Interviewer: What is the target, and where does the binder sit?

Designer: It is a Microbacterium protein containing a mycothiol-dependent maleylpyruvate isomerase metal-binding domain. The binder, a nanobody of 124 residues, sits against a mostly helical surface and an adjoining loop. All structures and effects here are model predictions, untested by experiment.

Interviewer: The target sequence is: MAARTDNVADPALAAELLLARRGQAYFSRVLGQLPNGDLGSESFVPGWTNARVVAHVALDARATAHAVEALRTRASEPVLVDAAERIRDIDFAATLPPEALRNLSAHAAVHLNVEWRDLPAEVWSEKIRVTGKPPILAADTVWRRCNEVWTRSVDLAGPSAIRDLPRDVLERLRALPEPPHWL

The starting nanobody is: QVQLVESGGGLVQAGGSLRLSCAASRRTFGDAVFAWFRQAPGKEREFVAKIYWKSGITTYGDSVKGRFTISRDNAEYLVYLQMDSLKPEDTAVYYCAAVVLEREGGGGRFHFYWGQGTQVTVSS

Numbering runs sequentially along each chain, without an antibody scheme. The first round is F110P in the binder's CDR3, where the phenylalanine rests on target N103 and L104. What is the effect on affinity?

Designer: Predicted affinity decreases, and the variant has no reliable pose. Proline removes the aromatic ring and constrains the backbone, and either could be responsible. F110 stays.

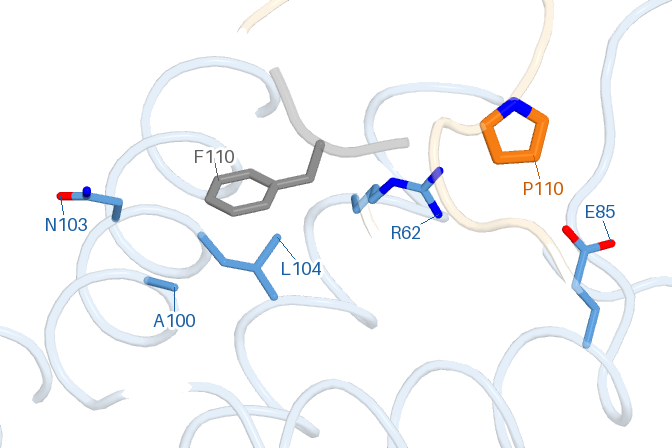
F110P is overlaid on the earlier pose near target R62, N103 and L104, with the old side chain gray, the new one orange and target residues blue. Each close-up shows one of several predicted models, with close polar atoms joined by dashes; the text follows the consensus of the predictions, so the two can differ.

Interviewer: Binder F112, also in CDR3, touches target L59, R62, D89, F92 and A93. How does F112P fare against the best design so far?

Designer: It is predicted to fare far worse, with no dependable placement on the target. Proline probably cannot fill the space among those five residues, and it may distort the loop too.

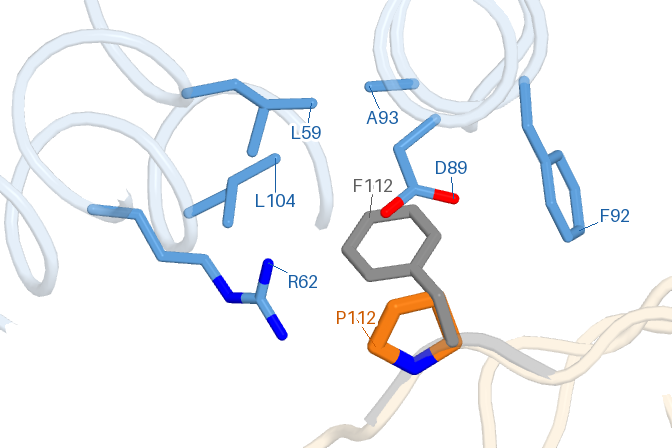
F112P is overlaid on the earlier pose among target L59, R62, D89, F92 and A93.

Interviewer: Back to binder F110, lying against target N103 and L104. Is F110N bad news for binding?

Designer: Yes, predicted binding suffers badly, and the pose is uncertain. Asparagine lacks proline's backbone constraint, so the two results together suggest that losing the large nonpolar surface matters.

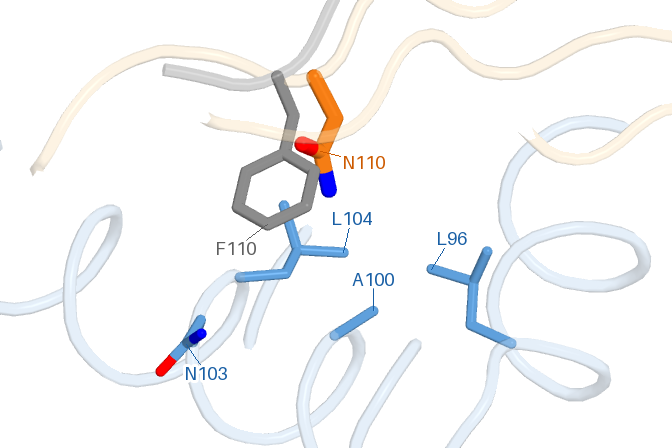
F110N is shown with target L96, A100, N103 and L104.

Interviewer: F112I keeps a hydrophobic side chain where the binder's ring meets target L59, F92 and their neighbours. What happens to affinity?

Designer: Computed affinity falls steeply, and no convincing pose emerges. Hydrophobicity alone seems insufficient, since a shorter, branched side chain cannot cover the same surface as a flat ring. The starting design remains the best so far.

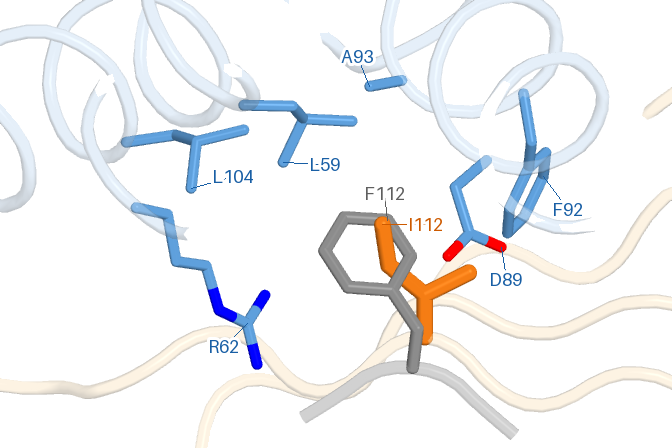
F112I is shown with target L59, R62, D89, F92 and A93.

Interviewer: In the binder's CDR1, V33 contacts target F92 and L96. How does V33I compare?

Designer: It fares better in the prediction and is carried forward. I33 now leans on target P97 instead. Binder K50 loses its packing against target T95, and binder F112 loses target L59 and R62. The extra carbon may help it reach the target's loop, but the contacts alone do not explain the gain.

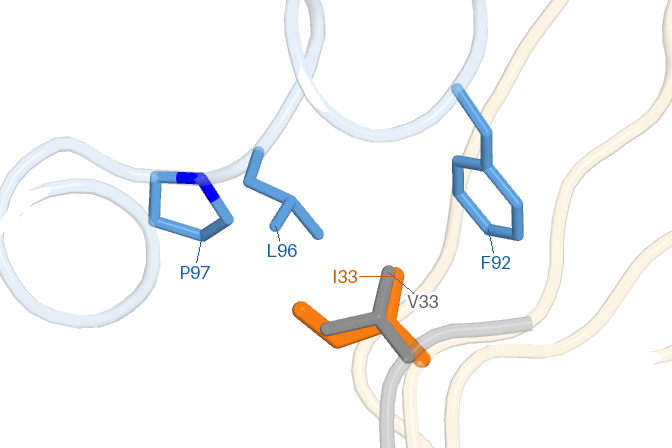
V33I is shown with target F92, L96 and P97.

Interviewer: Next is A98E/G108S in CDR3. Binder A98 only grazes target F92, while the G108 backbone hydrogen-bonds to target H107. Is the pair bad news?

Designer: Yes, modelled binding suffers greatly, with no trustworthy pose, so neither is kept. Glutamate may bring a charge into a nonpolar region, or serine may disfavor a backbone shape that glycine allows. Their effects cannot be separated here.

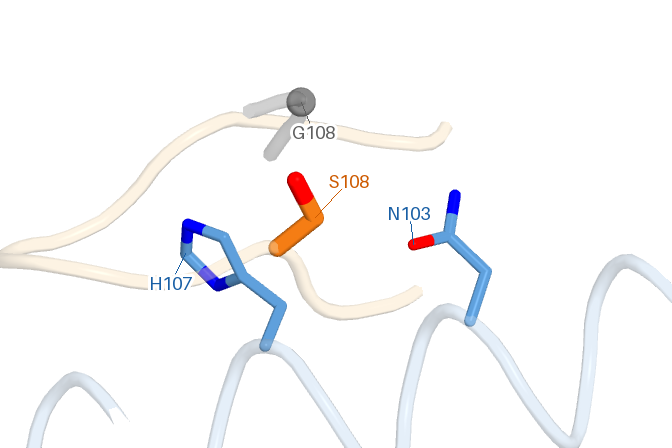
G108S is overlaid on the earlier pose beside target N103 and H107.

Interviewer: Binder F112 now lies against target D89, F92 and A93. Evaluate the effect of F112Y.

Designer: Predicted affinity drops sharply, and the variant cannot be placed reliably. Tyrosine adds just a hydroxyl, which may lack room or a hydrogen-bond partner. Alongside proline and isoleucine, this suggests a site closely fitted to phenylalanine, which stays.

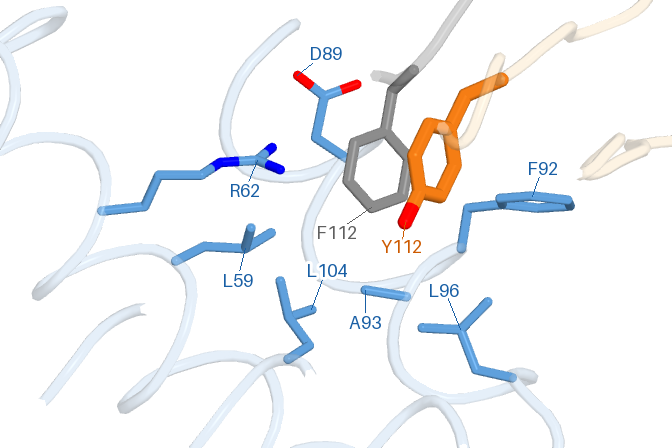
F112Y is shown with target L59, R62, D89, F92 and A93.

Interviewer: Binder A35, in CDR1, also touches target F92. How does A35V fare?

Designer: Far worse by prediction, without a credible pose, so alanine stays. Valine's two extra methyl groups probably crowd the space that receives the target's ring.

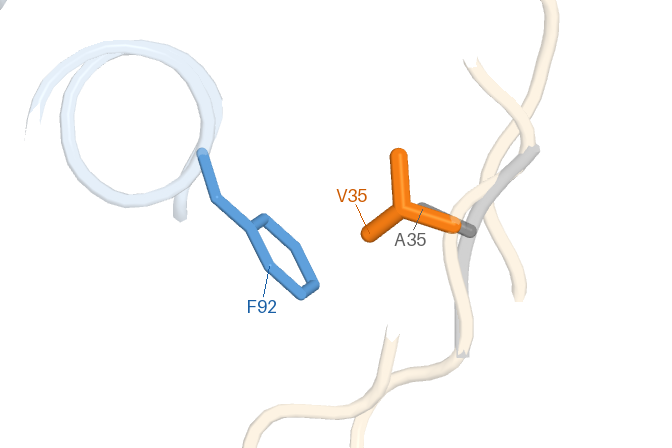
A35V is overlaid on the earlier pose next to target F92.

Interviewer: In CDR3, binder V99 currently touches target F92. Binder F110 contacts target A100, N103 and L104, and its backbone hydrogen-bonds to target R62. Frankly, does V99F/F110Y hurt binding?

Designer: No, predicted binding rises greatly, making this the best design so far. F99 spans target F92, L96 and L104. Y110 keeps the backbone bond and lies against target L104 and H107. Elsewhere, binder R109 gains a salt bridge to target E69, binder K50 meets target P97, and binder F112 regains target L59. The larger ring at 99 plausibly fills a hydrophobic gap, though this round cannot assign credit to either mutation.

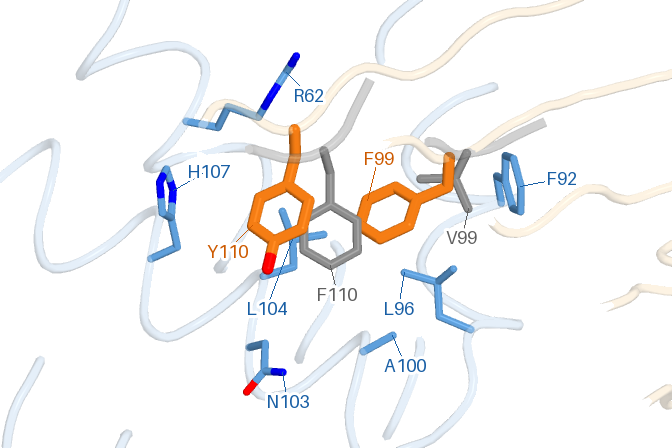
V99F/F110Y is shown with target R62, F92, L96, L104 and H107.

Interviewer: With binder F99 bridging target F92, L96 and L104, what does F99I do to affinity?

Designer: Expected affinity decreases greatly, so F99 stays. Isoleucine holds target F92 and L96 but misses L104. Binder I33 picks up target F92, yet both I33 and binder K50 lose target P97, and binder G108 loses its bond to target H107. The ring's reach seems to help seat the surrounding interface.

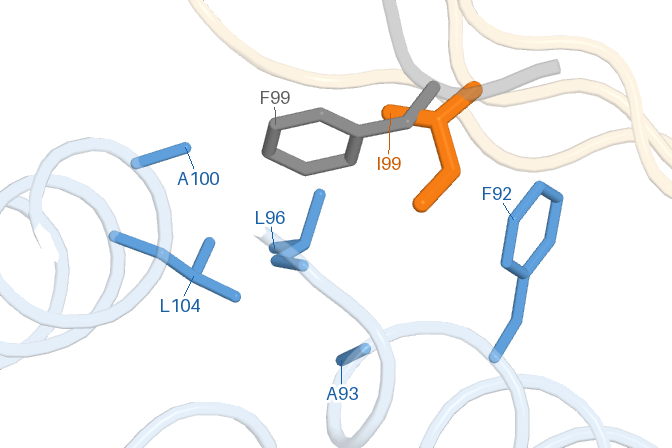
F99I is shown with target F92, L96 and L104.

Interviewer: F99L/Y110I replaces that same ring along with the binder tyrosine resting on target L104 and H107. How does it fare?

Designer: It is computed to fare far worse and is set aside. L99 touches target F92 and L96 but not L104. I110 retains target L104 and the backbone bond to R62, but loses H107. Binder I33 gains target F92, while binder K50 loses target P97. Both replacements cover less of the target's helix, and either could account for the decline.

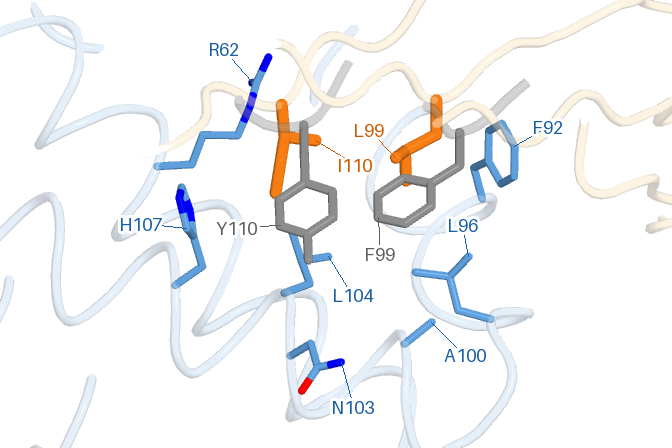
F99L/Y110I is shown with target R62, F92, L96, L104 and H107.

Interviewer: Binder H111, in CDR3, only brushes target R62. Is H111N bad news?

Designer: No, it is neutral news: predicted binding is about the same, and H111 stays. Asparagine forms a hydrogen bond to target R62, but that may merely replace bonds both groups would make with water.

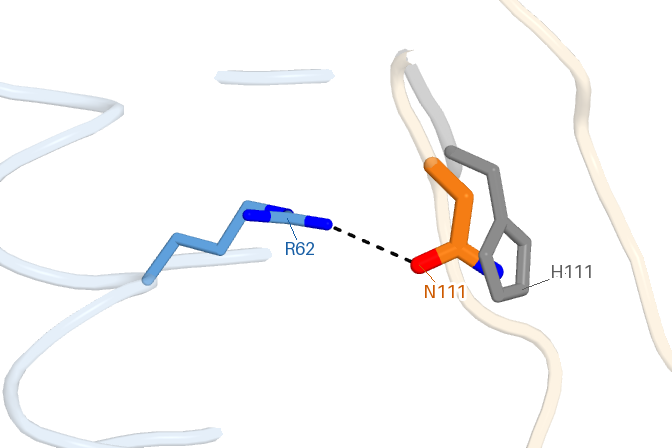
H111N is shown with target R62.

Interviewer: In CDR2, binder Y52 sits against target P97. What is the effect of Y52Q?

Designer: Predicted affinity increases, and the mutation is carried forward. Q52 still contacts target P97, and binder I33 gains target F92. A slimmer, more flexible side chain might let its neighbours settle closer, although the contacts offer only a partial explanation.

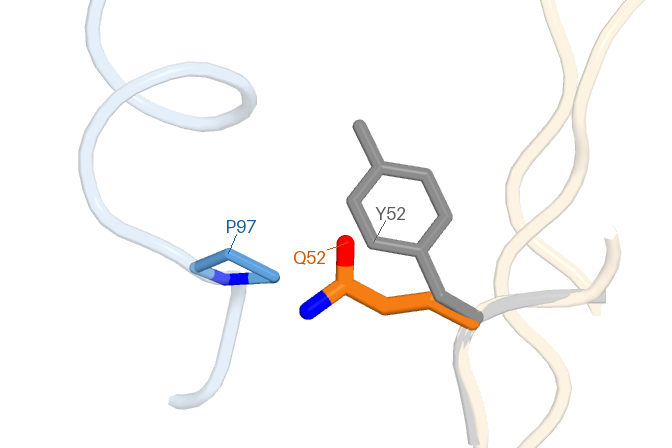
Y52Q is shown with target P97.

Interviewer: Binder I33 now touches target F92, L96 and P97, and binder Y110 covers target N103, L104 and H107. How does I33Y/Y110I compare with the best design so far?

Designer: It fares far worse in the prediction, and neither mutation is kept. Y33 retains its neighbours and adds target A100. I110 keeps the backbone bond to target R62 and packs against R62 and L104, but gives up N103 and H107. Binder Q52 loses target P97, binder G108 its bond to target H107, and binder F112 its contact with target R62. Extra bulk at 33, the missing ring at 110, or both may unsettle the fit.

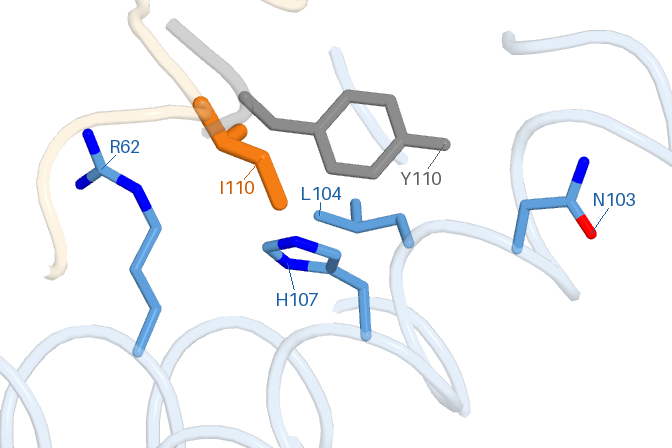
Y110I is shown with target R62, N103, L104 and H107.

Interviewer: F99V restores the original valine where the binder's ring spans target F92, L96 and L104. Is that bad for binding?

Designer: Yes, predicted binding suffers, so F99 stays. Valine reaches only target F92, while binder Y110 loses target H107 and binder F112 loses target R62. Because Y110 is still present, this isolates a contribution from F99, probably through a reach that neither valine nor isoleucine matches.

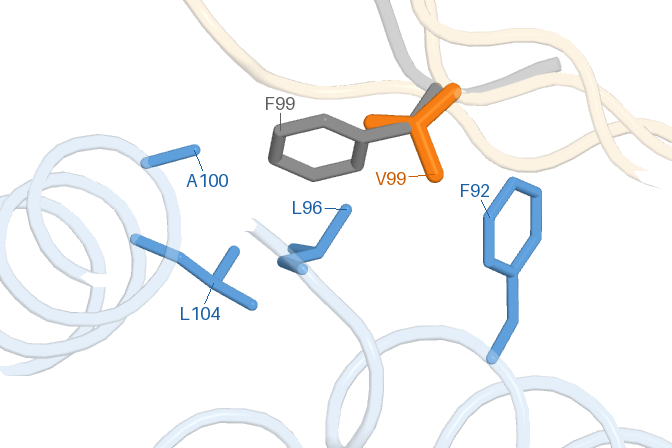
F99V is shown with target F92, L96, A100 and L104.

Interviewer: Which design is best overall?

Designer: The one carrying V33I/Y52Q/V99F/F110Y. It is predicted to bind far better than the start, and its interface is modelled with confidence.

Its sequence is: QVQLVESGGGLVQAGGSLRLSCAASRRTFGDAIFAWFRQAPGKEREFVAKIQWKSGITTYGDSVKGRFTISRDNAEYLVYLQMDSLKPEDTAVYYCAAFVLEREGGGGRYHFYWGQGTQVTVSS

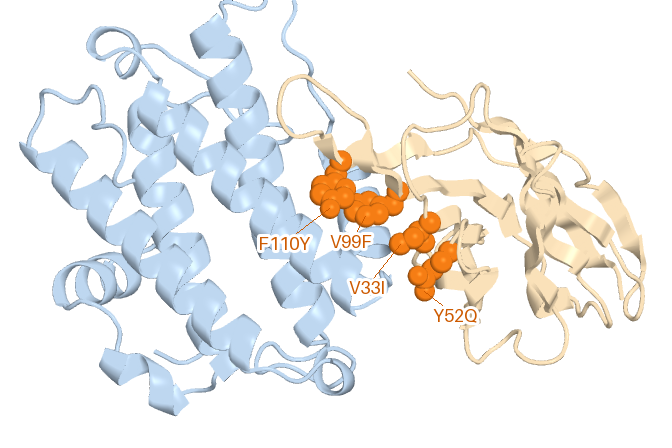
The final complex is shown with the target pale blue, the binder pale orange and side chains that differ from the start as orange spheres.

Interviewer: What does this target want from a binder?

Designer: The predictions favor a close-fitting nonpolar enclosure for target F92, built from binder I33, A35, F37, A97, F99, F112 and W114. Within it, they favor a small alanine at 35, phenylalanine at 112, and another phenylalanine at 99 reaching across to target L96 and L104. Binder position 110 appears to want an aromatic ring against target L104, though tyrosine's advantage over phenylalanine is never isolated. Beside target P97, the binder does better with isoleucine than valine at 33, and with glutamine than tyrosine at 52.

Polar contacts surround this core in the model. Binder R45 and R109 form salt bridges with target D91 and E69, respectively. Binder K50 hydrogen-bonds to the backbone of target T95, binder W114 to target D89, and the backbones of binder G108 and Y110 to target H107 and R62. Their individual worth is not established.

The predictions argue against proline or asparagine at binder position 110, smaller aliphatic side chains at 99 or 112, and even modest additions where the fit looks tight, as in A35V and F112Y. They also disfavor A98E/G108S, F99L/Y110I and I33Y/Y110I as pairs. Above all, they favor side chains whose size and shape match the hydrophobic patch formed by target F92, L96 and L104.